A nanobody against an aphid SUMO protein

The starting design was a 120-residue nanobody that laid its CDR3 loop along a strand of its target, small ubiquitin-related modifier 2-A-like from Myzus persicae.

Target sequence: MADSEVDTSTSCVQPVVSLKIILKVRTPDGMFMYFKIARATPLGKLMQKYCERYILELTNVIFRFNGRRVATTDTAASLNMEDGDIIQVYHTSRLQHI

Starting nanobody: QVKLQQSGGGLVQPGGSLRLSCAASESTSDDVINGWYRQAPGNQRELVATIRSGRPPNYADSVKGRFTISRDNAKNTVYLQMNNLEPGDTAVYYCNLADFGDSIAAPRYWGQGTQVTVSS

Structure prediction before any mutation:
Amino acid sequence: MADSEVDTSTSCVQPVVSLKIILKVRTPDGMFMYFKIARATPLGKLMQKYCERYILELTNVIFRFNGRRVATTDTAASLNMEDGDIIQVYHTSRLQHI
Amino acid sequence: QVKLQQSGGGLVQPGGSLRLSCAASESTSDDVINGWYRQAPGNQRELVATIRSGRPPNYADSVKGRFTISRDNAKNTVYLQMNNLEPGDTAVYYCNLADFGDSIAAPRYWGQGTQVTVSS
């Protein structure tokens, strides 16, 4: 399976009556994981779910949106995120031993 | 674990048509995102089309008007109808599935790939 991908599509459009959007979380290898989350829900929920999926501790993972580090108390609303927006993930090397 | 089985590729002349199929091994929820991607040798895998349940599909600019993505919910199958094929469409085509179900997170599952070759 390829380790990275290019996404040139337009964003996924939500119906006008929906408060949930799709955020695309790009892992360090360039692949995406999709999250459906309300604009007012703390992104810490997304971050926790990501870490559970990859068996990581939150302290070893950095989430960024438009170059800004995402805090657990941030929301899609507070960061002015839109449907289809990308959050970039970085895994720290703290747990790596040779 | 959901498996995706692809079919429908092959060799076709320019201007021809092919229909790719991608069947999921299990029933999906009502809230899924399917995609078709392609990868030519030496290139990154690129998005071709996506479809989310109950929403209009999205297409890469290079295939708009020629390709159509669709989904048959009863068969848990997504299709890519490819018309007016060009040599530049030659690639391995991969389908994927993201199924939210009861979760906020949808990991993506990939099919095995189907070769499409457009050559005279």

Every structure and outcome here reflects a prediction model's view of the interface, and none was measured in a lab. Numbering runs sequentially along each chain, without an antibody scheme.

The binder's Ile104 and Ala106 paired backbone to backbone with target Lys36 and Tyr34. Its Ile33, Ala98, Phe100 and Arg108 gathered around target Tyr34, its Ile104 and Ala105 rested on target Phe35, and its Asp31 formed a salt bridge with target Lys36.

Against this design, the Ile33Met + Ala105Gln variant lost heavily on predicted affinity. The old side chains had touched target Tyr34 and Phe35, respectively. Longer ones may have fitted poorly, but the variant could not be placed reliably enough to tell.

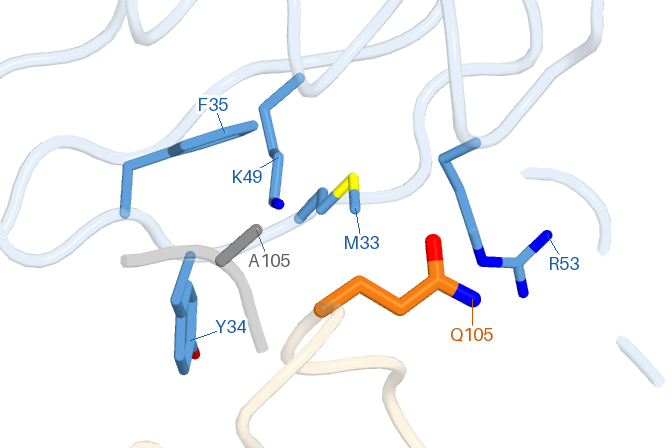
Ala105Gln is overlaid on the earlier pose, with the old side chain gray, the new one orange, and target residues, including Phe35 and Lys49, blue. Each close-up shows one of several predicted models, with close polar atoms joined by dashes; the text follows the consensus of the predictions, so the two can differ.

The Asp31Asn + Arg55Lys variant showed far poorer predicted binding. Asparagine removed the charge that had paired with target Lys36, while lysine replaced an arginine lying against target Pro15. Losing the salt bridge was a plausible cause, though again no trustworthy pose emerged.

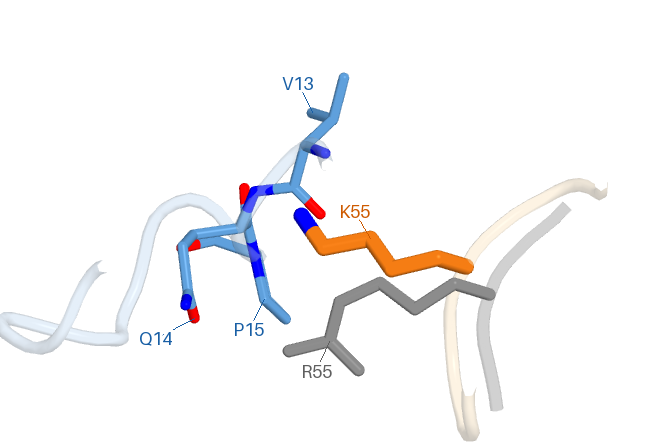
Arg55Lys is overlaid on the earlier pose near target Val13, Gln14 and Pro15.

Following Ile104Phe + Pro107Lys, the modelled complex was far more stable. Like isoleucine, Phe104 lay against target Phe35, Lys45 and Lys49 and kept the backbone bond to Lys36. Lys107 only grazed target Arg53, where proline had packed. An aromatic ring may have better covered the target's ring and lysine stems, but the pose also shifted, bringing framework residues onto target Met31 and Phe32, so neither substitution could take sole credit. Both were carried forward.

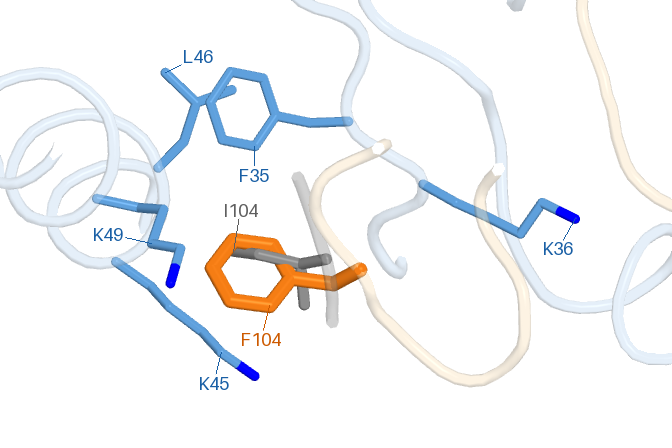
Ile104Phe is shown with target Phe35, Lys45 and Lys49.

The Arg108Gln variant was expected to bind more tightly than the best design so far. Glutamine kept arginine's hydrogen bond to the backbone of target Phe32 and restored packing on target Tyr34, lost in the shift. A shorter, neutral side chain apparently suited this spot, even though two binder backbone bonds to target Arg53 disappeared. Gln108 was kept.

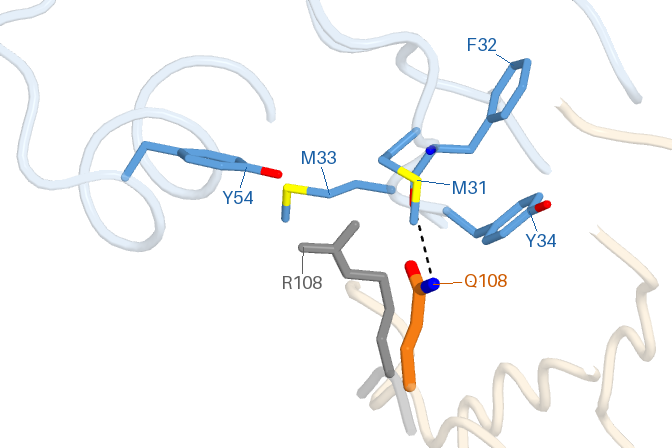
Arg108Gln is shown with target Phe32 and Tyr34.

Against that new best, Ile33Thr + Ala105Lys lost badly on predicted affinity. Ile33 had been touching target Ile22 and Tyr34, and Ala105 target Phe35 and Lys49. Polar groups may have been unwelcome on these largely nonpolar surfaces, but the pose was too uncertain to say.

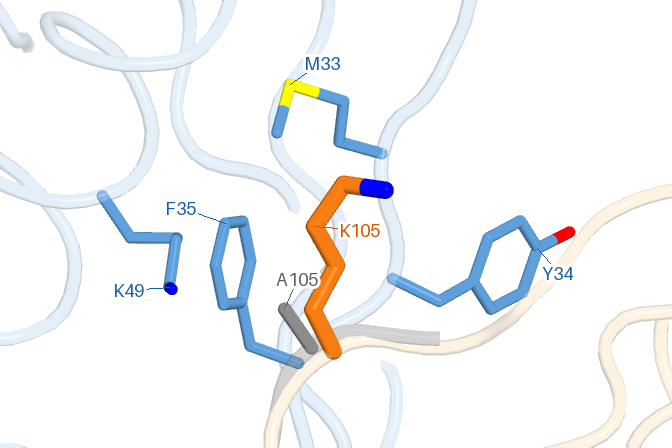
Ala105Lys is shown with target Phe35 and Lys49.

The Phe100Leu variant showed essentially unchanged predicted binding and was not kept. Phenylalanine had spanned target Ile22, Tyr34, Phe35 and Lys36, whereas leucine reached only Ile22. Meanwhile the binder's Phe104 gained target Ile37 and Leu46, perhaps compensating.

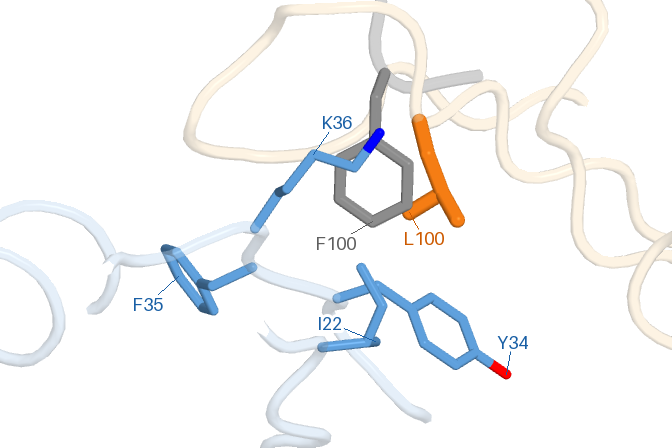
Phe100Leu is shown with target Ile22, Tyr34, Phe35 and Lys36.

Following Thr50Tyr + Gln108Ile, the computed complex was far less stable. In CDR2, Tyr50 gained a hydrogen bond to target Lys24, which threonine had scarcely reached. Ile108 still touched target Tyr34 but could not hydrogen-bond to the Phe32 backbone. That loss, or the tyrosine's bulk, may have outweighed the new bond.

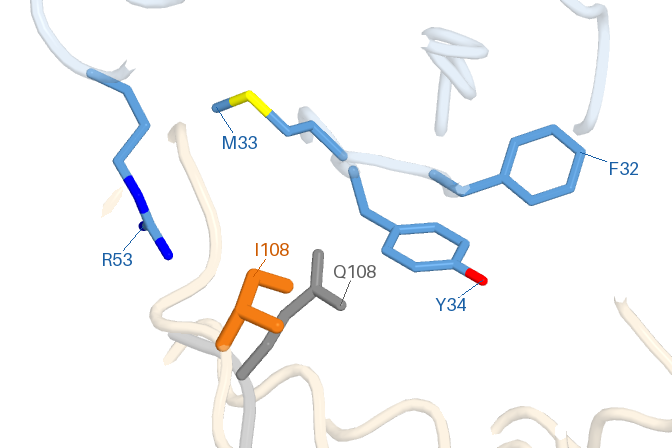
Gln108Ile is shown with target Phe32 and Tyr34.

The Arg52Val + Phe104Glu variant was expected to bind much more weakly than the best design so far. Val52 gave up arginine's salt bridge with target Asp83 and most of its contact with Ile22. Glu104 kept the backbone pairing but traded aromatic packing for salt bridges to target Lys20 and Lys45. Surface charge pairs compete with water, and these probably could not repay the combined losses.

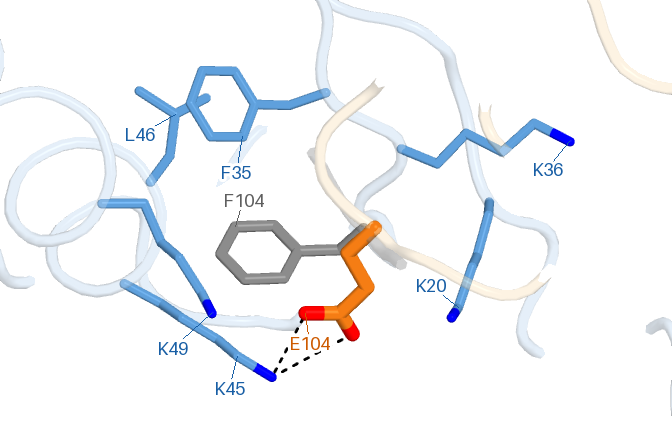
Phe104Glu is shown with target Lys20, Phe35 and Lys45.

The Ile33Val + Arg55Gln variant lost by a wide margin on predicted affinity. Valine, one carbon smaller, only brushed target Ile22 and Tyr34, and glutamine lost the salt bridge that Arg55 by now made with target Asp83. Either loss could have mattered.

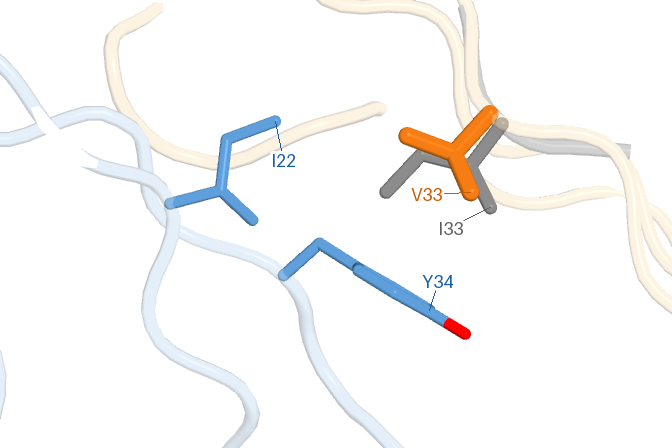
Ile33Val is shown with target Ile22 and Tyr34.

The Ala98Val variant showed poorer predicted binding. Both side chains touched target Tyr34, but with valine the binder's Ile33 lost target Ile22 and its Phe100 lost target Phe35. Despite new contacts farther along CDR3, the extra bulk seemed to disturb its neighbours.

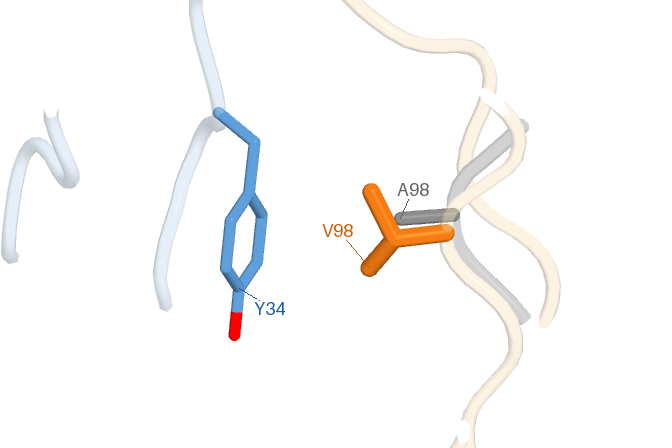
Ala98Val is shown with target Tyr34.

Following Phe100Pro, the modelled complex was about equally stable, and the substitution was left behind. Proline retained target Ile22 and Lys36 but lost Tyr34 and Phe35. The binder's Gly101 gained a backbone hydrogen bond to target Lys36 and its Phe104 packed more widely, suggesting that the loop could adjust to losing the aromatic ring.

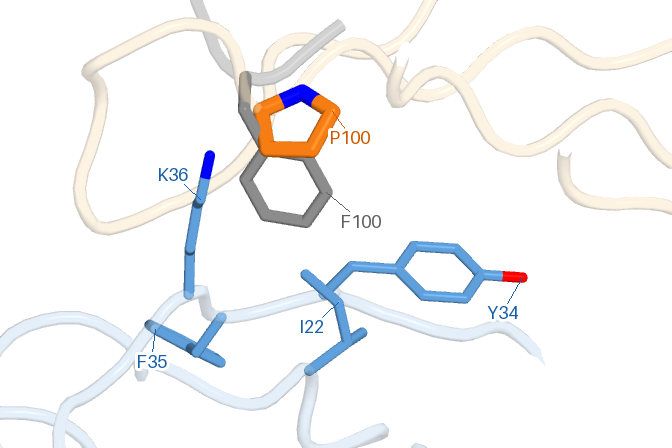
Phe100Pro is shown with target Ile22, Tyr34, Phe35 and Lys36.

The Phe100Leu + Ala105Leu variant was expected to bind more tightly than the best design so far. Leu105 kept alanine's contacts with target Phe35 and Lys49 and also reached Met33. Leu100 touched target Ile22 and Tyr34, and its backbone, along with that of Gly101, bonded to target Lys36. Since Phe100Leu alone had tied, the gain likely came from Leu105 filling a hydrophobic patch, at least in this pairing. Both were carried forward.

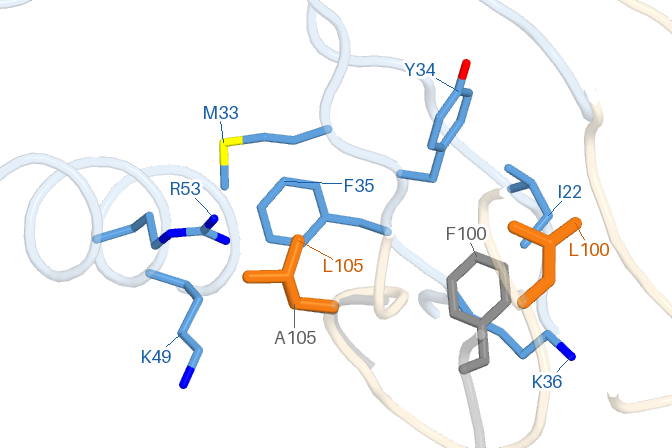
Phe100Leu + Ala105Leu is shown with target Ile22, Met33, Phe35, Lys36 and Lys49.

Against this design, Arg55Asn roughly tied on predicted affinity and was not adopted. Asparagine hardly reached target Asp83, so arginine's salt bridge appeared dispensable. That cast suspicion on the valine in the earlier Ile33Val + Arg55Gln pair.

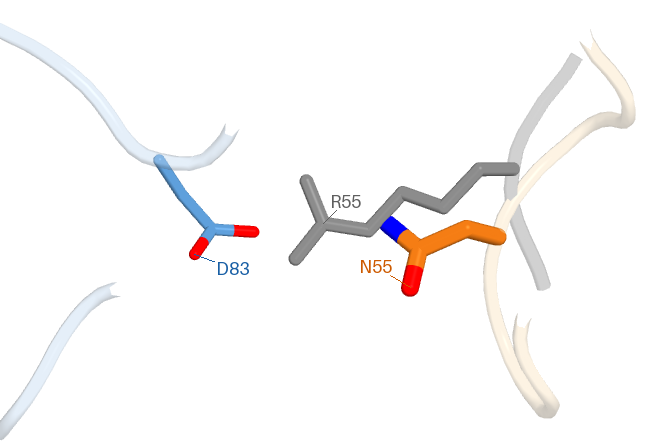
Arg55Asn is shown with target Asp83.

The Leu105Phe variant showed poorer predicted binding. The ring kept leucine's contacts with target Met33, Phe35 and Lys49 and added Arg53, so the contacts did not explain the loss. Leucine's shape may simply have fitted better.

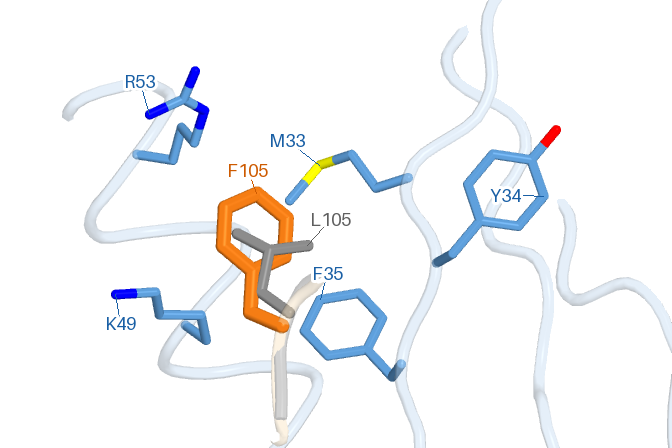
Leu105Phe is shown with target Met33, Phe35, Lys49 and Arg53.

Following Asn58Glu + Leu105Lys, the computed complex was less stable. Glu58 made a salt bridge to target Lys24, where asparagine had no lasting partner. Lys105 touched the same residues as leucine, but a positive charge on a hydrophobic patch beside target Lys49 was probably costly.

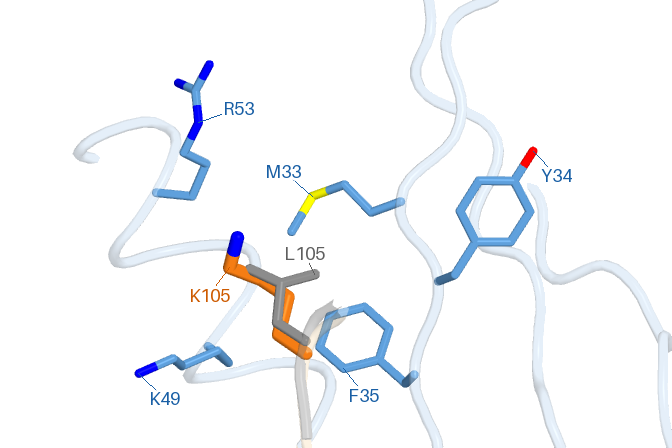
Leu105Lys is shown with target Met33, Phe35 and Lys49.

The Ile33Val + Leu105Val variant was expected to bind far more weakly than the best design so far. Val33 still touched target Tyr34, but Val105 fell short of target Met33, and the binder's Arg52 came close to the like-charged target Lys36. Trimming both side chains may have loosened the packing on both sides of the strand.

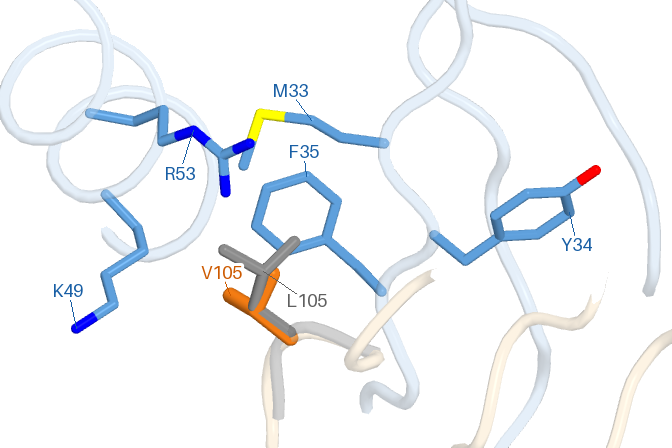
Leu105Val is shown with target Met33, Phe35 and Lys49.

The Asn58Glu + Leu100Phe variant about tied on predicted affinity and was not kept. Glu58 again paired with target Lys24, and Phe100 regained packing on target Phe35 and Lys36, while the backbone bonds from binder positions 100 and 101 vanished. The tie suggested that Lys105 had caused the earlier loss alongside Glu58.

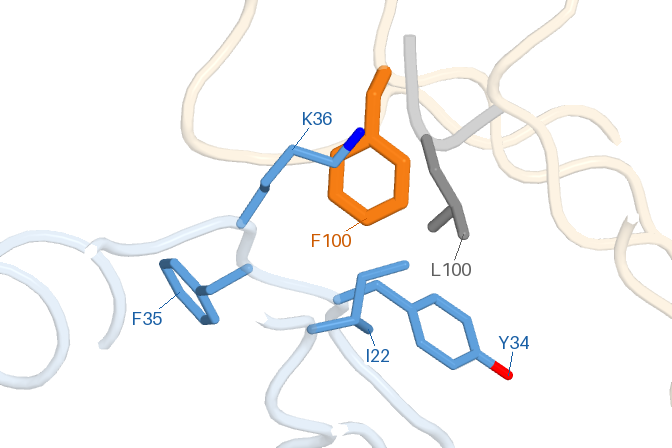
Leu100Phe is shown with target Ile22, Tyr34, Phe35 and Lys36.

The Arg55Lys + Leu105Ala variant showed poorer predicted binding. Lys55 preserved the salt bridge with target Asp83, whereas Ala105 lost target Met33 and the binder's Leu100 slipped off target Tyr34. This again pointed to the value of leucine at 105.

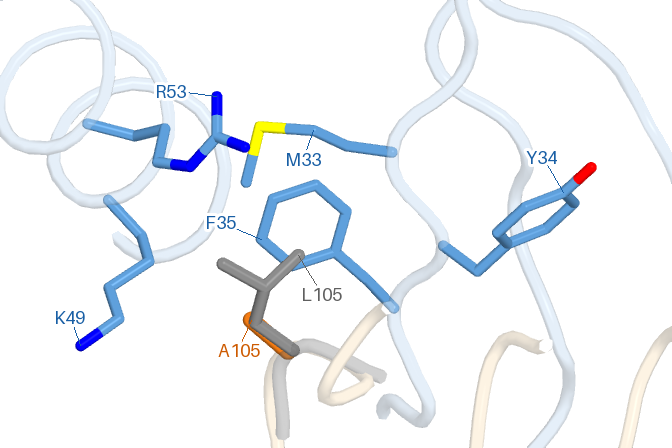
Leu105Ala is shown with target Met33, Phe35 and Lys49.

The best design overall carried Phe100Leu + Ile104Phe + Ala105Leu + Pro107Lys + Arg108Gln. It was predicted to bind far better than the start, with a confidently modelled interface.

Final nanobody: QVKLQQSGGGLVQPGGSLRLSCAASESTSDDVINGWYRQAPGNQRELVATIRSGRPPNYADSVKGRFTISRDNAKNTVYLQMNNLEPGDTAVYYCNLADLGDSFLAKQYWGQGTQVTVSS

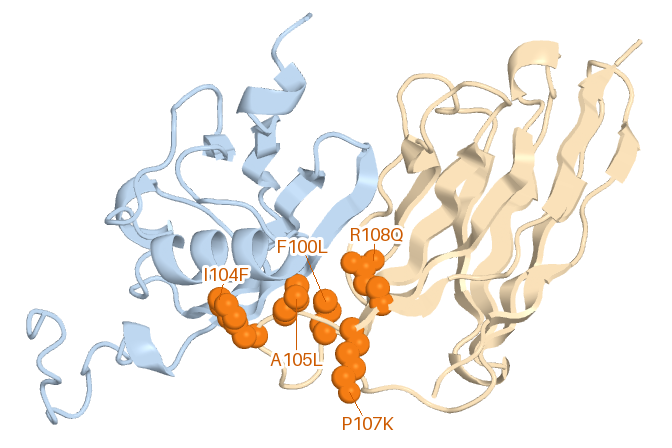
The whole final complex is shown with the target pale blue, the binder pale orange, and side chains that differ from the start as orange spheres.

For this target, the predictions favored a CDR3 that paired its backbone with target Tyr34 and Lys36 and covered the neighbouring hydrophobic surface. They favored phenylalanine at binder position 104, between target Phe35 and the helix, although it arrived together with Lys107. At 105 they preferred leucine, reaching target Met33, over smaller, aromatic or positively charged residues. Position 108 did best with glutamine, bonded to the target's Phe32 backbone, and 98 with a small alanine against target Tyr34.

They also favored keeping the binder's Ile33, since every variant that changed it fared far worse, though always with a second substitution. Binder Asp31 and Arg52 were likewise changed only in losing pairs, while position 100 accepted phenylalanine, leucine or proline and 55 accepted asparagine. Above all, the predictions argued against trading well-fitted hydrophobic packing for charge: no variant that introduced a glutamate to pair with the target's lysines came out ahead.